Researcher: The target is Protein C10 from Endopterygota: MSYLTNFTNETGKSILVDILKTINLAENSQKITEAKAIAGKEMIAMMQYVFPIVMQIQIDVIKNYGFAANREGLC

The starting nanobody, numbered sequentially, is: QVQLVESGGGLVQAGGSLRLSCVVSGSVPDFYPMGWYRQAPGKQRELVAAILPFFMTIYVDSVKGRFTISKDNAKKTVYLQMNSLKPEDTADYFCNLLWYSDDIVEVWGQGTQVTVSS

Here is the predicted structure of the unmutated complex.
């Protein structure tokens, strides 16, 4: 799954940094670790249990930047 | 120790294509964003494209529709396919990886030069 967005170079790096910081917040890191334990090593299980958590974090961070920058949602 | 090695730069005429590669060596954690940046002489280094966990991609406006970022997890390699190149794309291109260890750390490659002649 891919997103196409209208980012400036300054905003783009900040988004990547914020995504990584958010993934590593204690609450999120714990949820991701628990999901990985359930999923094991199988890709299908990773898509079922881990992907939704990580993808939601990424979407939420991107929306905050896109919403703040141009008042439009991101796809 | 994580290292990034870029390759694929060179001289190409406007309208041409190049494919850049960035090979990651060393042990990296899950969920690390990677990106391509470029720096023209006298200018600041700017993000061009990024690839996030689970294949989400980001492009700056100036390269949308012309550049494609992709990743081969088995080869630990990130690619930048650059089509319809313009003289304005002339720059050093750098691969970047964001790493988390108590804080955010940036890992950079040495860069690969792309020169687009008119």
């Amino acid at each position: 799954m891919s997103y196409l967005t209208n980012f400036t170079n300054e905003t783009g790096k900040s988004i990547l940094v914020d995504i990584l910081k958010t993934i590593n917040l204690a609450e999120n890191s714990q949820k991701i670790t628990e999901a990985k334990a359930i999923a094991g090593k199988e890709m299908i299980a990773m898509m079922q249990y881990v992907f939704p958590i990580v993808m939601q974090i990424q979407i939420d961070v991107i929306k905050n930047y896109g919403f703040a920058a141009n008042r439009e949602g991101l796809c | 120790q994580v290292q990034l090695v870029e390759s694929g730069g060179g001289l190409v005429q406007a309208g041409g294509s190049l494919r850049l590669s960035c090979v990651v060596s060393g042990s990296v954690p899950d969920f690390y964003p990677m990106g391509w940046y470029r720096q023209a002489p006298g200018k600041q280094r700017e993000l061009v494209a990024a690839i996030l966990p689970f294949f989400m991609t980001i492009y700056v406006d100036s390269v949308k529709g012309r550049f494609t970022i992709s990743k081969d997890n088995a080869k630990k390699t990130v690619y930048l396919q650059m089509n319809s190149l313009k003289p304005e794309d002339t720059a050093d291109y750098f691969c970047n990886l964001l790493w988390y260890s108590d804080d955010i750390v940036e890992v950079w490659g040495q860069g690969t030069q792309v020169t687009v002649s008119s």

Modeller: All structures and outcomes here are computed predictions, plausible but unverified by measurement.

Researcher: The binder's Ala50 in CDR2 touches target Leu16, and its Tyr100 in CDR3 touches Leu20 and Asn24. Would A50I with Y100I likely compromise the hold on the target?

Modeller: Yes, likely so. The model no longer places the binder reliably. Isoleucine could crowd position 50 or poorly replace the ring at 100; this variant cannot separate the two.

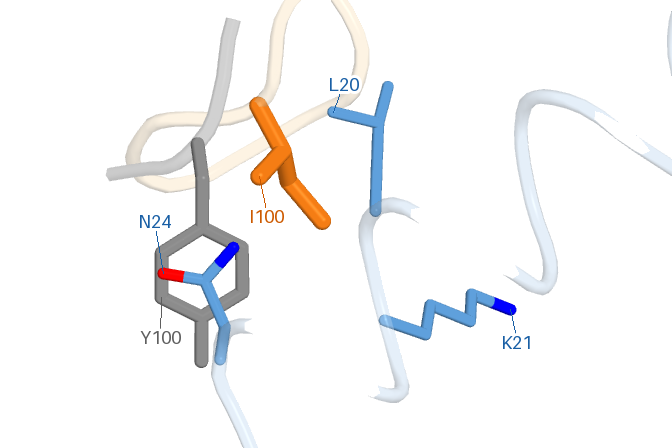
Y100I near target Leu20, Lys21 and Asn24, with the old side chain gray, the new one orange and target residues blue. Here and below, any dashes link polar atoms that lie close in one sampled model; the text goes by what most predictions agree on, which may be fewer bonds.

Researcher: Binder Phe54 in CDR2 lies against target Met47, Val50, Phe51 and Val54, and Ile104 in CDR3 against Val17, Leu20 and Lys21. Would F54Y with I104L change binding?

Modeller: Yes, predicted binding is weaker. Tyr54 trades Met47 for Met46, Leu104 keeps only Val17, and binder Phe31 loses three partners while gaining Leu20. Poorer hydrophobic packing may explain it, though neither substitution is isolated.

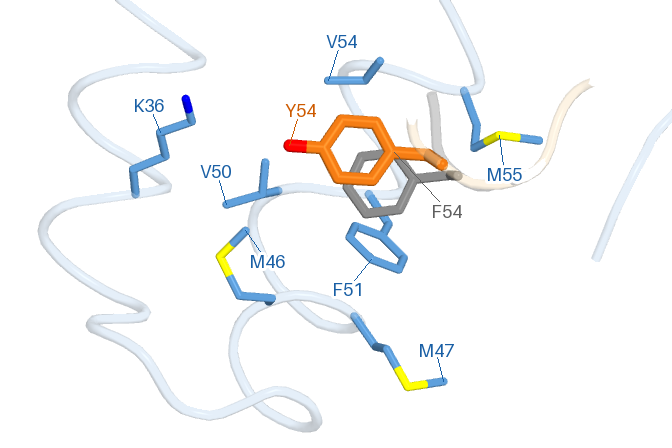
F54Y with target Met46, Met47, Val50, Phe51 and Val54.

Researcher: Is Y100N alone, replacing the binder ring beside target Leu20 and Asn24, an upgrade?

Modeller: No, it's a predicted downgrade, with no dependable docking. Both replacements at 100 remove the aromatic ring, suggesting that its broad surface matters against this helix.

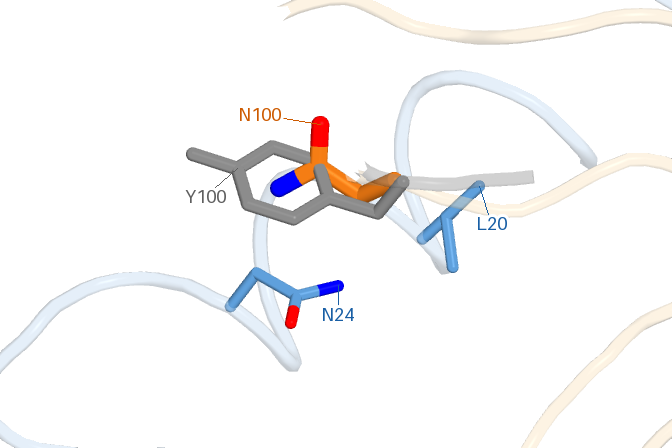
Y100N with target Leu20 and Asn24.

Researcher: In the binder's CDR2, Phe55 has no steady partner and Ile58 touches target Phe7. Would F55W with I58T likely loosen the hold?

Modeller: Yes, probably, and the binder's placement becomes uncertain. Threonine offers Phe7 less hydrophobic surface, but tryptophan's bulk could equally be responsible.

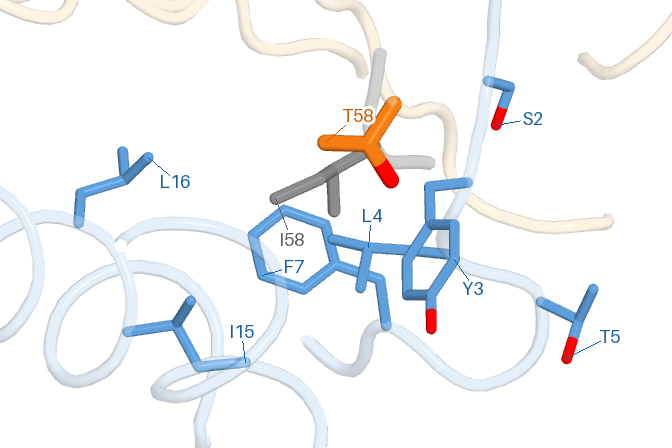
I58T with target Leu4, Phe7, Ile15 and Leu16.

Researcher: Binder Asp30 in CDR1 forms a salt bridge with target Lys36. Would D30Q leave binding any different?

Modeller: No, essentially no different in the prediction. Gln30 hydrogen-bonds to the same lysine, so a neutral polar partner seems sufficient. The starting design remains the running best.

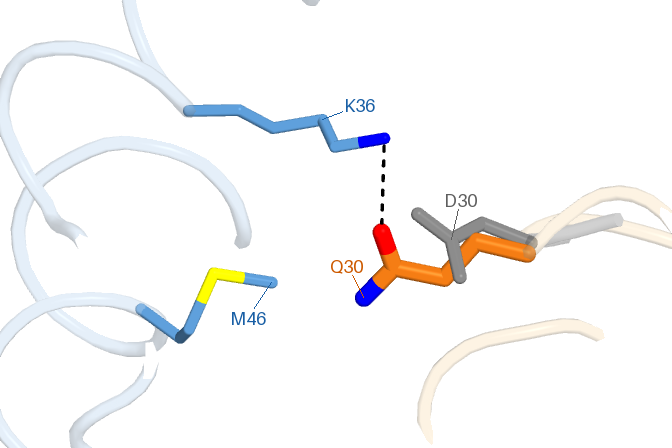
D30Q with target Lys36 and Met46.

Researcher: Binder Met56 in CDR2 rests against target Met55, Gln58 and Ile62. Is M56L an upgrade?

Modeller: No, it's predicted to be a sideways move, so Met56 stays. The shorter leucine misses Ile62 but keeps Met55 and Gln58, which apparently provide enough packing.

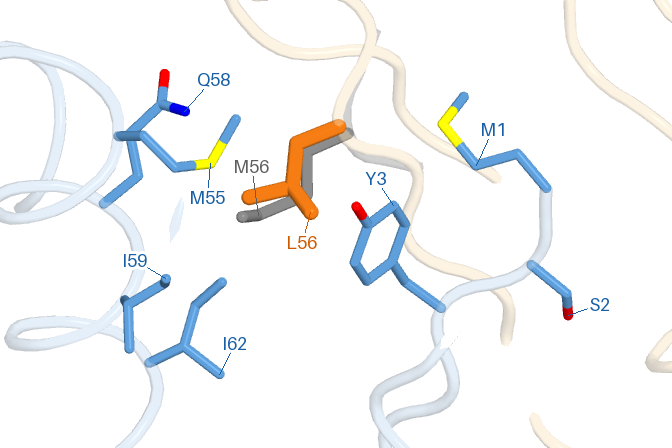
M56L with target Met55, Gln58 and Ile62.

Researcher: Binder Phe54 covers the target's hydrophobic patch around Phe51, while Thr57 has no consistent contact. Would F54I with T57R likely compromise the hold?

Modeller: Unlikely; it probably stays the same, and neither is kept. Ile54 touches Phe51, Val54 and Met55, and its backbone hydrogen-bonds to Gln58. Arg57 only grazes target residues 2 to 4. In this pairing, the patch seems to accept an aliphatic side chain.

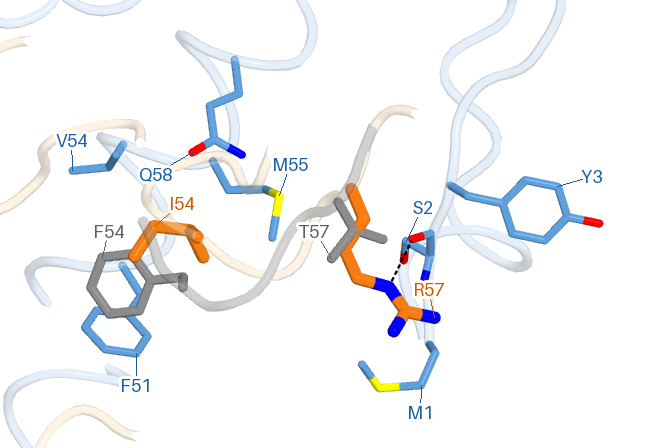
F54I and T57R with target Ser2, Tyr3, Phe51, Val54, Met55 and Gln58.

Researcher: Binder Leu52 contacts target Ile19 and Gln58, and Pro53 both touches Gln58 and hydrogen-bonds to it through the backbone. Would L52N with P53L alter binding?

Modeller: Yes, the binder is expected to bind more weakly, and no trustworthy complex emerges. Asparagine puts a polar group beside Ile19, and losing proline may relax CDR2's shape. Either could be costly.

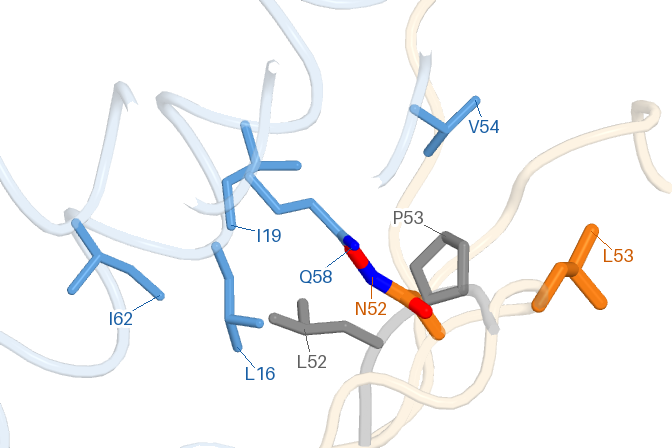
L52N and P53L with target Leu16, Ile19 and Gln58.

Researcher: Is P53Q with F54N an upgrade? These replace the binder's proline at target Gln58 and its ring on the Phe51 patch.

Modeller: No, a computed downgrade, leaving the binding geometry unresolved. Asparagine is probably a poor partner for such a greasy surface, although the lost proline may contribute.

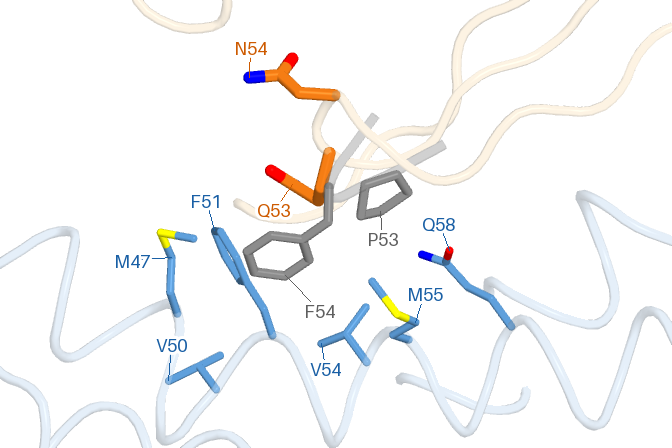
P53Q and F54N with target Met47, Val50, Phe51, Val54 and Gln58.

Researcher: Binder Ile58 touches target Phe7, and Tyr59 just brushes Leu4. Would I58L with Y59G likely compromise the hold?

Modeller: Unlikely; the hold would probably tighten, making this the running best. Leu58 now meets target Ile62, and the backbones of Gly59 and Thr57 hydrogen-bond to the backbone of target Ser2. Binder Thr57 also reaches Met1, and Lys64 reaches Tyr3. The pair seems to let CDR2 align with the target's N-terminal strand.

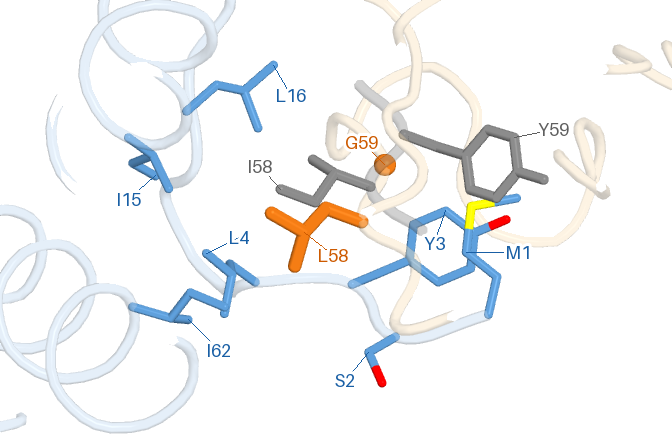
I58L and Y59G with target Met1, Ser2, Tyr3, Leu4 and Ile62.

Researcher: Binder Pro53 sits against target Gln58, and Gly59 bonds to Ser2. Would P53V with G59P bind any differently from the running best?

Modeller: Yes, more weakly, by prediction. Val53 keeps the Gln58 hydrogen bond and touches Val54, but Pro59 only skims Leu4 and Phe7, and both backbone links to Ser2 disappear. Proline lacks a backbone NH and suits strand pairing poorly, a plausible cause, though Val53 isn't cleared.

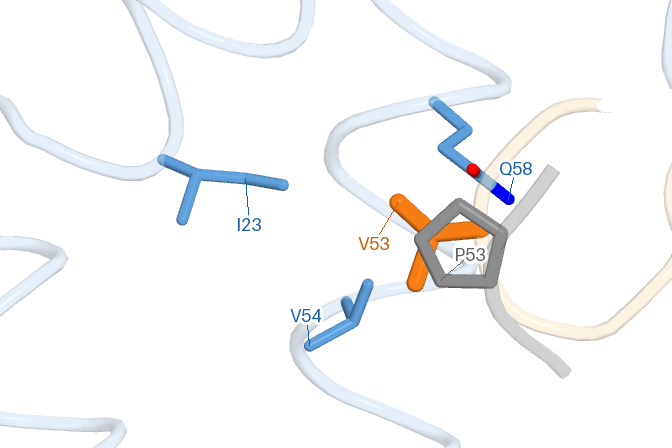
P53V with target Ile23, Val54 and Gln58.

Researcher: Binder Pro33 in CDR1 lies against target Leu16 and Leu20, while Phe55 has no stable contact. Is P33L with F55N an upgrade?

Modeller: Yes, a predicted upgrade, and both carry forward. Leu33 meets the same leucines, Asn55 lightly brushes Leu74, and a few contacts vanish elsewhere, so the contacts don't explain the gain.

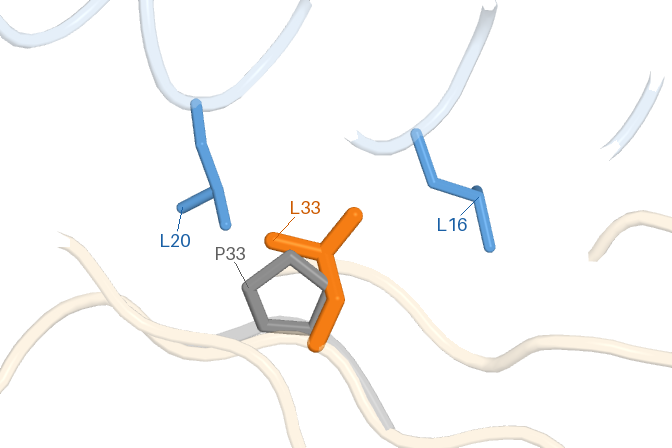
P33L with target Leu16 and Leu20.

Researcher: Would L33V, shortening that binder side chain against target Leu16 and Leu20, likely compromise the hold?

Modeller: Unlikely; it would probably tighten, and Val33 joins the running best. It keeps both leucines, while binder Phe31 gains target Ile23 and framework Glu46 loses Asn9. The compact valine may let CDR1 settle more snugly against the helix.

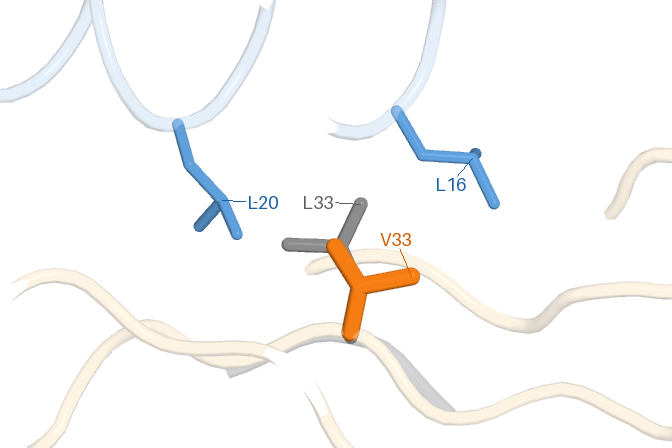
L33V with target Leu16 and Leu20.

Researcher: Binder Phe31 nestles among target Ile23, Ile32, Lys36 and Val54. Would F31L make a difference to binding?

Modeller: No, essentially none is predicted, so Phe31 stays. Leu31 makes only glancing contact with Leu20, Ile23, Ile32 and Lys36. The unchanged outcome suggests that close packing by the ring is dispensable.

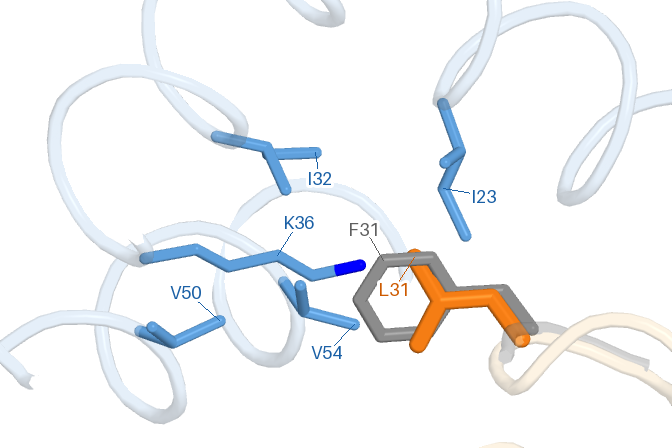
F31L with target Ile23, Ile32, Lys36 and Val54.

Researcher: Binder Gly59 now forms backbone hydrogen bonds with target Ser2 and Leu4. Is G59R an upgrade?

Modeller: No, a sideways move in the model, so glycine stays. Arg59 loses those bonds and merely grazes Phe7. The contacts don't explain this tolerance, but glycine itself appears not to be required.

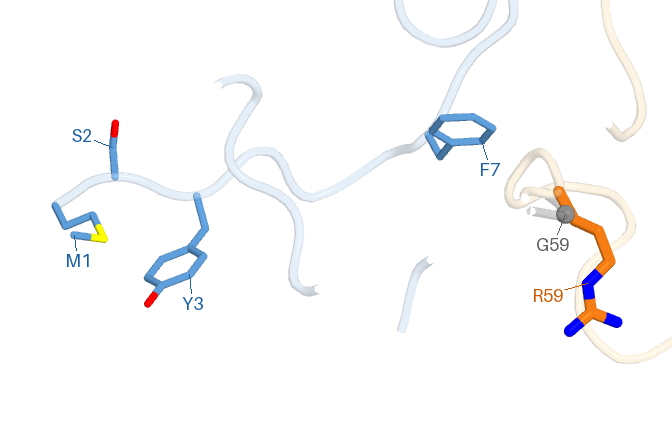
G59R with target Met1, Ser2, Tyr3 and Phe7.

Researcher: Binder Phe54 touches target Met47, Val50, Phe51 and Val54, and Leu58 touches Ile62. Would F54Y with L58F likely compromise the hold?

Modeller: Unlikely; it probably stays the same, and neither is adopted. Tyr54 loses Val50, Phe58 switches to Ser2, Leu4, Phe7 and Leu16, and the binder's framework gains contacts with Met1 and Tyr3. Gains and losses may cancel, or both rings may simply be tolerated.

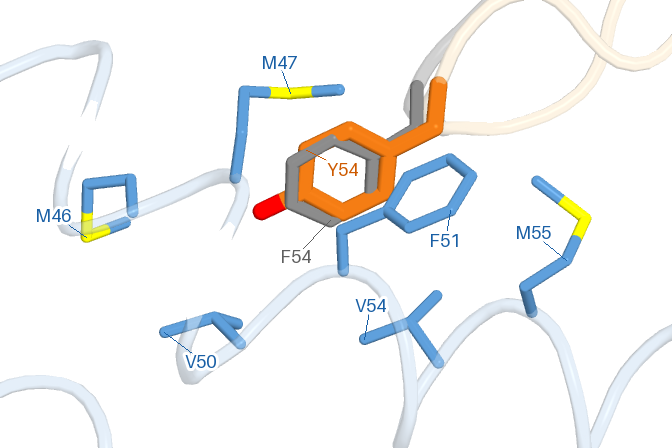
F54Y with target Met46, Met47, Val50, Phe51, Val54 and Met55.

Researcher: Which design is best overall?

Modeller: The one carrying P33V, F55N, I58L and Y59G. It is predicted to bind far better than the start, with a confidently modelled interface: QVQLVESGGGLVQAGGSLRLSCVVSGSVPDFYVMGWYRQAPGKQRELVAAILPFNMTLGVDSVKGRFTISKDNAKKTVYLQMNSLKPEDTADYFCNLLWYSDDIVEVWGQGTQVTVSS

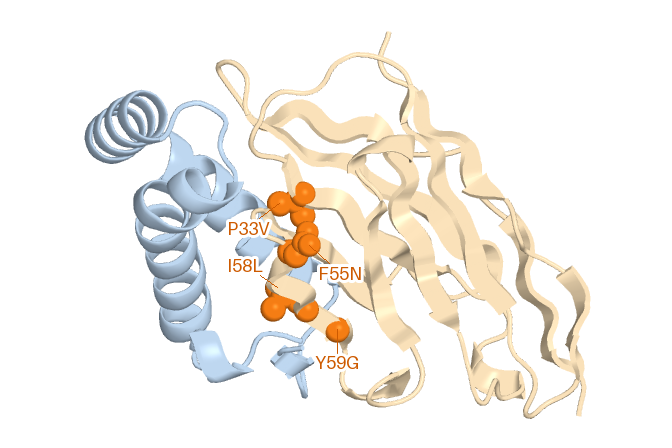
The final complex, with the target pale blue, the binder pale orange and side chains that differ from the start as orange spheres.

Researcher: What does this target want from a binder?

Modeller: The predictions favor hydrophobic cover for its helices. At binder position 33, compact valine suits target Leu16 and Leu20 better than leucine does. Position 54 favors a hydrophobic side chain on the Phe51 patch, while Leu52 and Pro53 meet target Gln58, with methionine or leucine at 56. In CDR3, the predictions favor keeping aromatic Tyr100 beside target Asn24, and Ile104 spans Val17, Leu20 and Lys21.

They also favor backbone pairing with the target's N-terminal strand, which arrives with binder Leu58 and Gly59 together, although arginine at 59 does about as well. Binder position 30 accepts aspartate or glutamine opposite target Lys36, and Glu106 pairs with Lys13, though it is never varied.

The clearest thing to avoid is asparagine in place of binder Tyr100. Polar residues at 52, 54 or 58, proline at 59 and replacements for Pro53 also look unfavorable, but that evidence comes only from paired substitutions.